Antibody changes against a pyridoxamine 5'-phosphate oxidase family protein

How can an antibody grip a surface that is partly oily and partly charged? This site, on a pyridoxamine 5'-phosphate oxidase family protein from an Anaerolineales bacterium, sets aromatic rings and prolines beside an acidic loop. A binder has to cover the nonpolar parts without burying polar groups that lack partners. All structures and binding effects here are computed, and none is measured.

Target sequence: MSTQTIPAKAPARLLQERNIWLATNRPDGRPHLTPIWFIWQEDKIFICMKPDSVKARNLAANNAVALSLEDGSDVVICEGTAEYVAPPWSPALMAAFKAKYNWQIDEDKDYGHVMAITPQKWLSWGPA

Starting antibody Fv: VH: QVQLVQSGAEVRKPGASVKVSCKASGDIFKYSDISWVRQAPGQGLEWMGGIIVALGKTNYAQAFQGRVTITANESTSTAYMELSSLRSEDTAIYYCARLSHYAWGLAYWGAGTLVTVSS VL: DIQMTQSPSTLSASIGDRVTITCRASEGISKYLAWYQQKPGKAPKLLIYKASNLESGAPSRFSGSGSGTDFTLTISSLQPDDFATYYCQQSYSGILTFGGGTKLEIK

Predicted starting complex, target first:
Amino acid sequence: MSTQTIPAKAPARLLQERNIWLATNRPDGRPHLTPIWFIWQEDKIFICMKPDSVKARNLAANNAVALSLEDGSDVVICEGTAEYVAPPWSPALMAAFKAKYNWQIDEDKDYGHVMAITPQKWLSWGPA
Amino acid sequence: QVQLVQSGAEVRKPGASVKVSCKASGDIFKYSDISWVRQAPGQGLEWMGGIIVALGKTNYAQAFQGRVTITANESTSTAYMELSSLRSEDTAIYYCARLSHYAWGLAYWGAGTLVTVSS
Amino acid sequence: DIQMTQSPSTLSASIGDRVTITCRASEGISKYLAWYQQKPGKAPKLLIYKASNLESGAPSRFSGSGSGTDFTLTISSLQPDDFATYYCQQSYSGILTFGGGTKLEIK
Repeated sequence: MSTQTIPAKAPARLLQERNIWLATNRPDGRPHLTPIWFIWQEDKIFICMKPDSVKARNLAANNAVALSLEDGSDVVICEGTAEYVAPPWSPALMAAFKAKYNWQIDEDKDYGHVMAITPQKWLSWGPA
Repeated sequence: QVQLVQSGAEVRKPGASVKVSCKASGDIFKYSDISWVRQAPGQGLEWMGGIIVALGKTNYAQAFQGRVTITANESTSTAYMELSSLRSEDTAIYYCARLSHYAWGLAYWGAGTLVTVSS
Repeated sequence: DIQMTQSPSTLSASIGDRVTITCRASEGISKYLAWYQQKPGKAPKLLIYKASNLESGAPSRFSGSGSGTDFTLTISSLQPDDFATYYCQQSYSGILTFGGGTKLEIK
């Protein structure tokens, strides 16, 4: 089922589930798919990546994304757009990454690039 | 590796304007946070302002509000700083510098551009 | 704008000395304080970031400490290459500010 509003089951799953699959577009149009750690906060999905990663380059050229939680039978898919989040990052965001992943993103020399994904469309189906 | 190449030295009369360029390479320019820092002869470092290129967002130090304009051109990977209503005390070296995402500090610096304001 | 007060403004020391430079913010900036080294005629170099992290390539004799409003830069044993001017700078806000600098001179 496709909706503009978040499915009722999605908030709890987004808070608790550890991985989300991220689809981005390469400059030549070929798809790119990779798992990533994420924070659901303020109606956005926040991700943190290496500044020189394939996904960071893809998002610089085309910020359209699709995201899927891992369960292929109890499905939550999000389509949206990614926007750069410049330092200084909010204390709440940093605390959320620390709580969920034991990850101090502001201390990680290799991962200093944050994007916020604004959902625009949800797809969901499967058992309650 | 990030490199910042600045335009050459400038001489101006009081009341004029100057525009200094800073061409970046070695990283994705759209995700750059570029600062401008000046240093008058024998003086300390003074942050003037900066631009977050992806957002088109500028911040200016209170002392320069209204006189400085910072812009960026993504197609040429170049940032600009324009300082208006020049006075003799604006004689300084003007640096561009890029914020490091991991450090939240100015990790990459241009060589500087000398601007001389004299009658 | 957050004011950064750096002391001393000038410090004379001998090779081998332990040196401490201090920096005070006008309001809490957590750990978001950087230290820069500048030699005459050169652009500044980032030395310490987030109060205590040594930038890649910086000598291990440099260390930083502090949080909130009070910060220190320490050189454990001064070398000839360390005679320079040092600046602190806060990156807590979108308006960055530098301390006034500390010129470290040979005694």

Numbering runs sequentially along each chain. Antibody residues are labelled VH or VL, and unlabelled residues are the target's. Each trial modifies the running best, initially the starting Fv, and is compared with it. Only improvements carry forward.

Trial 1. What does VH A54G do in CDR-H2? Prediction: Affinity falls sharply. VH Ala54 rests against Tyr84, and with glycine the complex has no reliable model. Losing the methyl group may remove a useful contact, loosen the loop, or both.

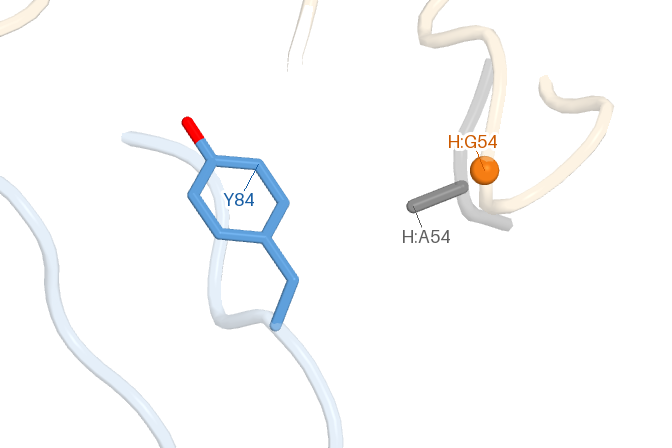
VH A54G beside Tyr84, with the old side chain gray, the new orange and target residues blue. In every panel, a dashed line is a polar contact in that particular model; only those that persist from model to model count as bonds in the text.

Trial 2. How does VH D27G, in CDR-H1, fare? Prediction: There is a large fall in affinity, and the binding position becomes uncertain. VH Asp27 has no consistent target contact, so contacts do not explain this. Glycine may leave the loop too flexible.

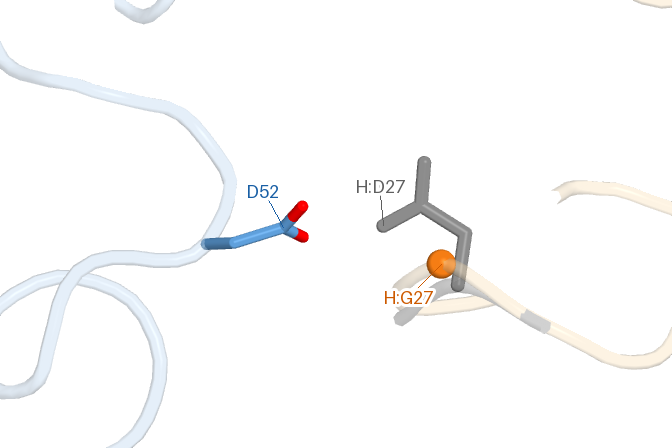
VH D27G near Asp52, with the variant overlaid on the earlier design's pose.

Trial 3. What follows from VH Y31K/I52L, spanning CDR-H1 and CDR-H2? Prediction: Affinity falls steeply. VH Tyr31 hydrogen-bonds to the Ala60 backbone and lies against Ala60, Tyr84, His113 and Met115, while VH Ile52 covers Tyr84 and Ala86. The variant cannot be placed reliably. Lysine may suit this largely nonpolar patch poorly, but either change could be responsible.

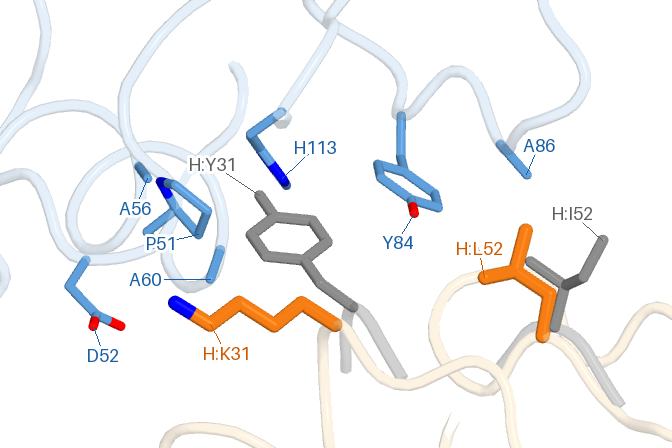
VH Y31K/I52L overlaid on the earlier design's pose, near Ala60, Tyr84, Ala86 and His113.

Trial 4. Does VH L99I matter in CDR-H3? Prediction: Affinity rises greatly, making this the running best. Leucine only grazes Pro87 and isoleucine has no consistent target contact, so the gain is not explained by direct contacts. Branching nearer the backbone might help shape the loop.

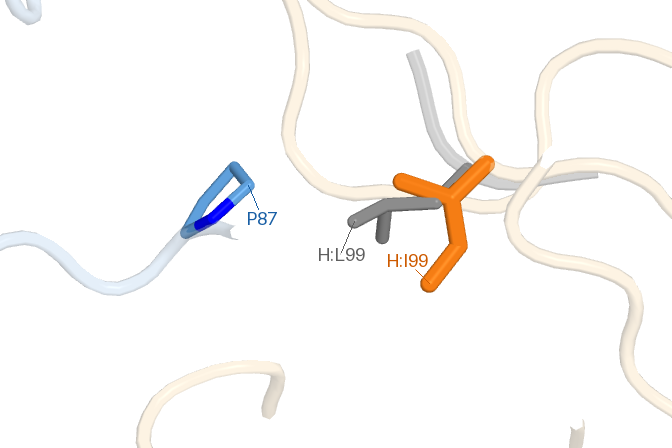
VH L99I near Pro87.

Trial 5. What about VH I28L/Y31I, both in CDR-H1? Prediction: Affinity falls a long way. VH Ile28 leans on Arg57, and VH Tyr31 here hydrogen-bonds to the backbones of Ala56 and Ala60. No dependable complex emerges. Both replacements are hydrophobic, but isoleucine offers neither ring nor hydroxyl. The two effects cannot be separated.

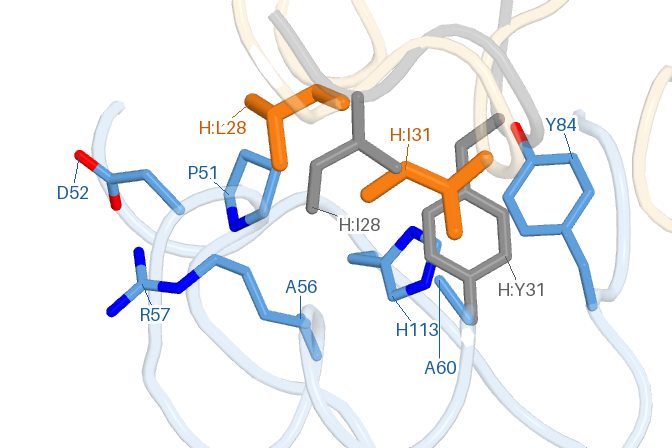
VH I28L/Y31I near Ala56, Arg57, Ala60 and Tyr84.

Trial 6. How does VH I28N affect binding? Prediction: Affinity falls sharply, with no trustworthy placement on the target. Isoleucine probably uses the hydrocarbon stretch of Arg57, which a polar amide would match less well.

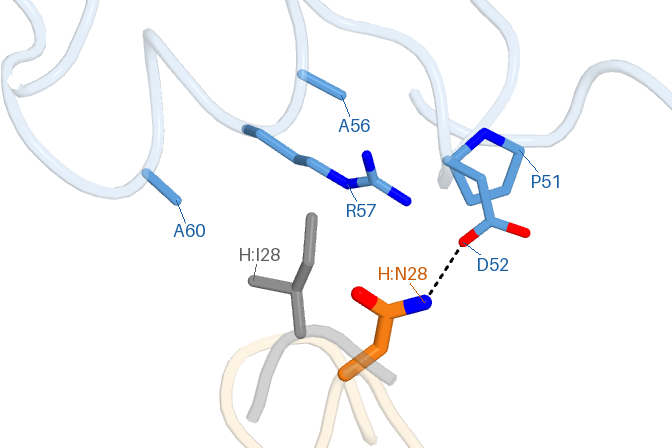
VH I28N near Ala56, Arg57 and Ala60.

Trial 7. What comes of VH L55V in CDR-H2? Prediction: Affinity falls. Leucine brushes Tyr84 and Ala86, whereas the shorter valine brushes only Tyr84. Reach may count even at this lightly engaged edge.

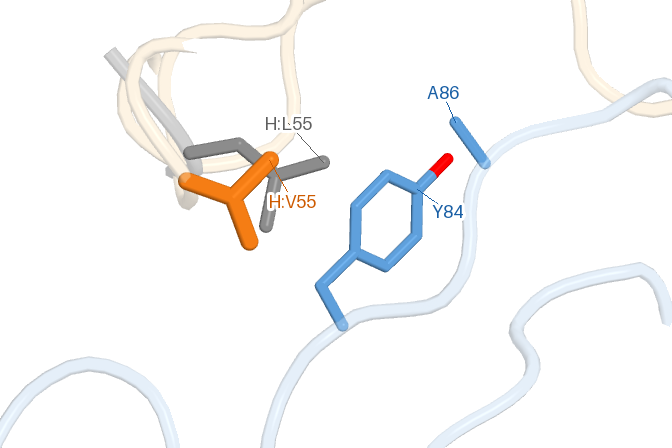
VH L55V near Tyr84 and Ala86.

Trial 8. How does VL Y92H/G94Q play out in CDR-L3? Prediction: Affinity rises, and both changes join the running best. VL position 92 skims Pro88 with either ring. VL Gly94 has no consistent contact, but glutamine meets Pro88 and hydrogen-bonds to the Pro87 backbone, whose carbonyl can accept a bond from an amide. VH Tyr31 loses its bond to Ala56. Glutamine is the likelier contributor, though neither change is tested alone.

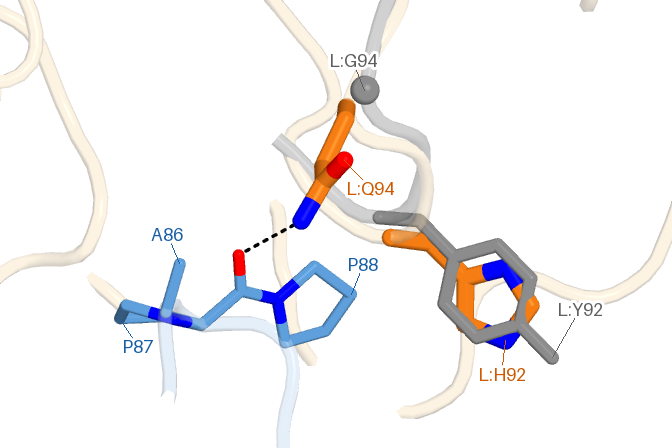
VL Y92H/G94Q beside Ala86, Pro87 and Pro88.

Trial 9. What is the effect of VH I52T? Prediction: Affinity falls. Threonine keeps isoleucine's contact with Tyr84 but gives up Ala86. Elsewhere, VH Asp33 gains a hydrogen bond to Tyr84 and VH Trp104 reaches Met94, while VL Gln94 loses its Pro87 bond and VL Lys31 its packing against Glu107. A smaller, more polar side chain seems to cover this spot less well.

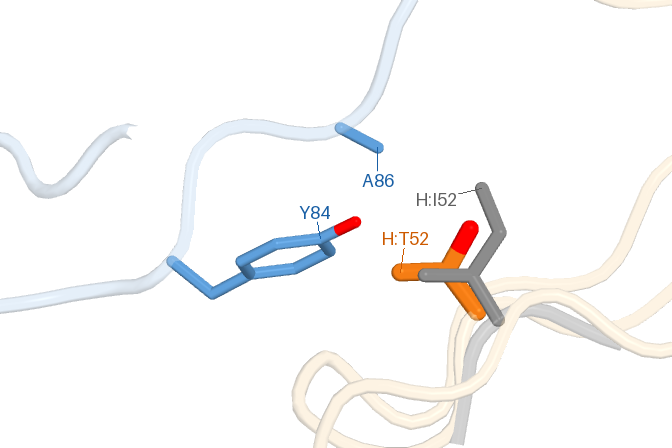
VH I52T beside Tyr84 and Ala86.

Trial 10. What happens with VH Y31L alone? Prediction: The fall in affinity is large, and the modelled complex is unreliable. Leucine cannot reproduce tyrosine's bond to the Ala60 backbone or its flat face among Tyr84, His113 and Met115. Hydrophobicity alone appears insufficient.

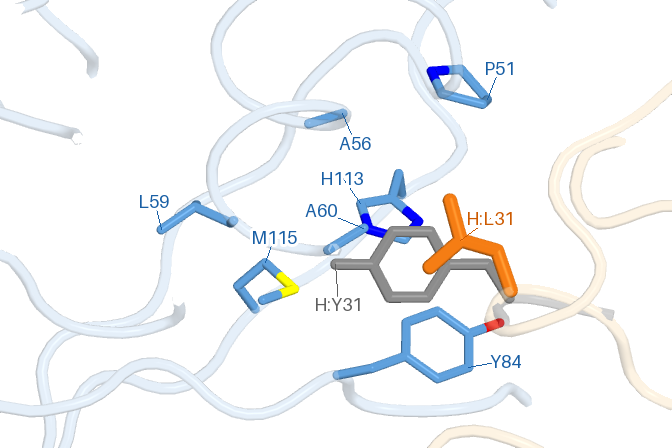
VH Y31L near Ala60, Tyr84, His113 and Met115.

Trial 11. How does CDR-H3 respond to VH H101I/W104L? Prediction: Affinity falls steeply. VH His101 touches Pro51 and Gly112 and hydrogen-bonds to the Lys109 backbone; isoleucine touches only Trp89 and Gly112. VH Trp104 spans Pro87, Pro88, Trp89 and Asp106; leucine keeps just the prolines. The antibody shifts, with VL Tyr32 trading its Asp106 hydrogen bond for contact with Pro88, and VL Gln94 losing its Pro87 bond. Either missing ring could be to blame.

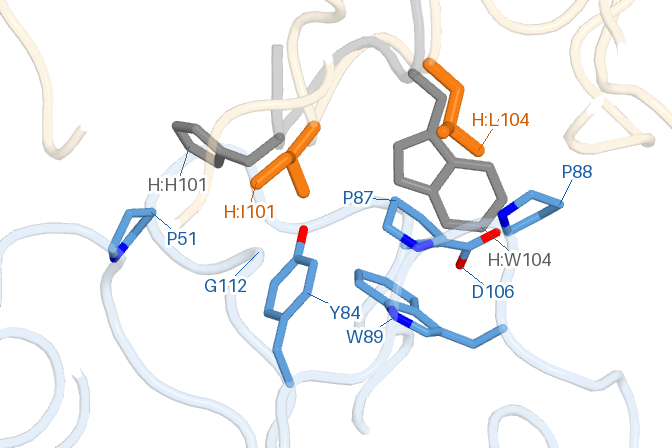
VH H101I/W104L among Pro51, Pro87, Pro88, Trp89, Asp106 and Gly112.

Trial 12. Where does VH A54F lead? Prediction: Affinity holds about level, so alanine stays. Phenylalanine adds Glu83 and Met115 to the Tyr84 contact, and VH Tyr31 regains its Ala56 bond. However, VL Gln94 loses Pro87 and Pro88, and VL Lys31 no longer nestles against Glu107. The gains and losses may cancel.

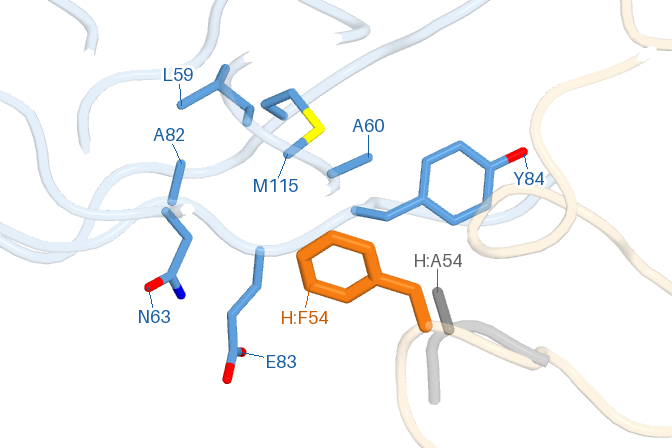
VH A54F beside Glu83, Tyr84 and Met115.

Trial 13. What results from VH Y31G with VL K31R, in CDR-L1? Prediction: Affinity falls heavily, and no reliable complex is found. Glycine removes the entire VH Tyr31 side chain. VL Lys31 forms salt bridges with Asp106 and Glu107, and arginine keeps its charge. Trial 10 makes glycine the main suspect, but arginine is not tested alone.

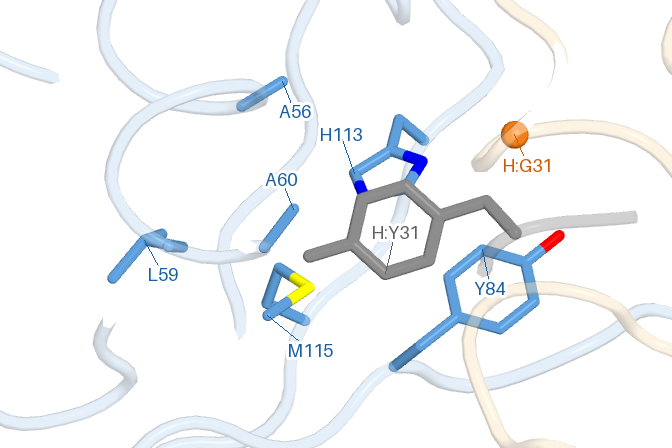
VH Y31G near Ala60, Tyr84, His113 and Met115.

Trial 14. How does VH L55V fare now that CDR-L3 has changed? Prediction: Affinity falls again. Valine grazes Tyr84 but misses Ala86, and a regained bond from VH Tyr31 to Ala56 evidently does not compensate.

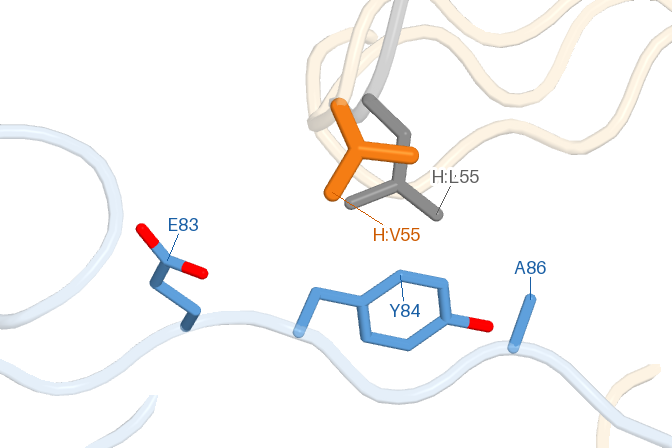
VH L55V near Glu83, Tyr84 and Ala86.

Trial 15. What does VH Y31W bring? Prediction: Affinity rises, giving a new running best. Tryptophan keeps tyrosine's contacts with Ala60, Tyr84, His113 and Met115, adds Leu59, and hydrogen-bonds to the backbone of Ala56 instead of Ala60. VL Gln94 loses its packing against Pro88. The larger ring probably fills the space better while still supplying a hydrogen-bond donor.

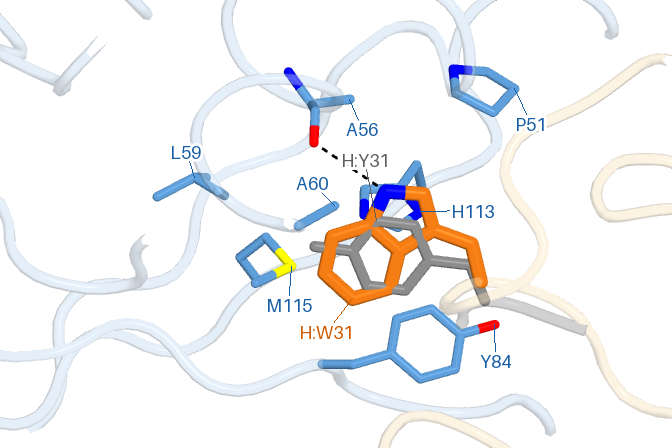
VH Y31W among Ala56, Leu59, Ala60, Tyr84, His113 and Met115.

Trial 16. What does VL S93I do in CDR-L3? Prediction: Affinity is essentially unchanged, and serine stays. Both side chains merely skim Pro88, so the added hydrocarbon seems to find little to cover.

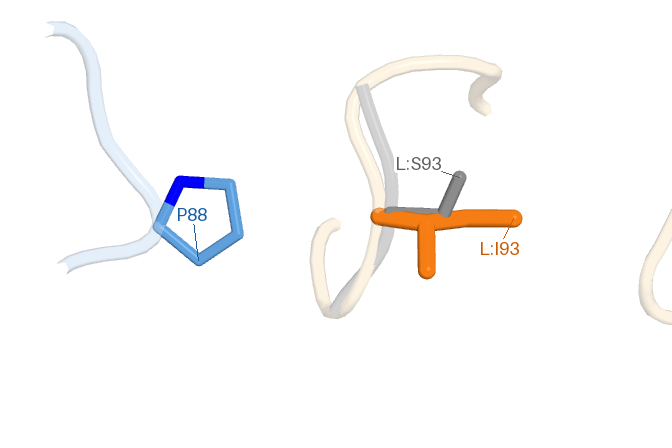
VL S93I near Pro88.

The best design overall comes from trial 15 and carries VH Y31W/L99I and VL Y92H/G94Q. Its interface is modelled with confidence, and its predicted affinity is far above that of the start.

Final sequence: VH: QVQLVQSGAEVRKPGASVKVSCKASGDIFKWSDISWVRQAPGQGLEWMGGIIVALGKTNYAQAFQGRVTITANESTSTAYMELSSLRSEDTAIYYCARISHYAWGLAYWGAGTLVTVSS VL: DIQMTQSPSTLSASIGDRVTITCRASEGISKYLAWYQQKPGKAPKLLIYKASNLESGAPSRFSGSGSGTDFTLTISSLQPDDFATYYCQQSHSQILTFGGGTKLEIK

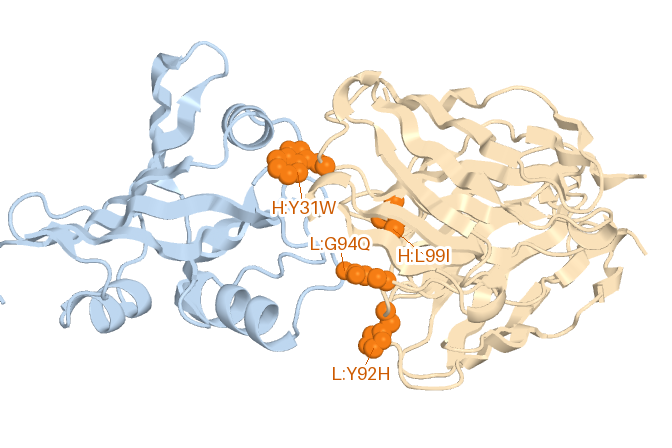
The final complex, with the target pale blue, the antibody pale orange and changed side chains as orange spheres.

What does this target want from a binder? The predictions favor a large aromatic hydrogen-bond donor at VH 31, between the Ala56–Ala60 helix and Tyr84, His113 and Met115. Around it they favor nonpolar side chains: VH Ile28 against Arg57, and VH Ile52, Ala54 and Leu55 along Glu83 to Ala86. In CDR-H3 they favor VH Ile99 and keeping the pair of VH His101, by Gly112, and VH Trp104, over Pro87 to Trp89.

On the polar side, the best model keeps VL Lys31, Tyr32 and Lys50 at the Asp106–Glu107 loop, though none is tested alone. It also has VL Gln94, introduced with VL His92, bonding to the Pro87 backbone.

The predictions argue against glycine at VH 27 or 54, nonaromatic residues at VH 31, asparagine at VH 28, threonine at VH 52 and valine at VH 55. Extra bulk at VH 54 or VL 93 brings no expected gain.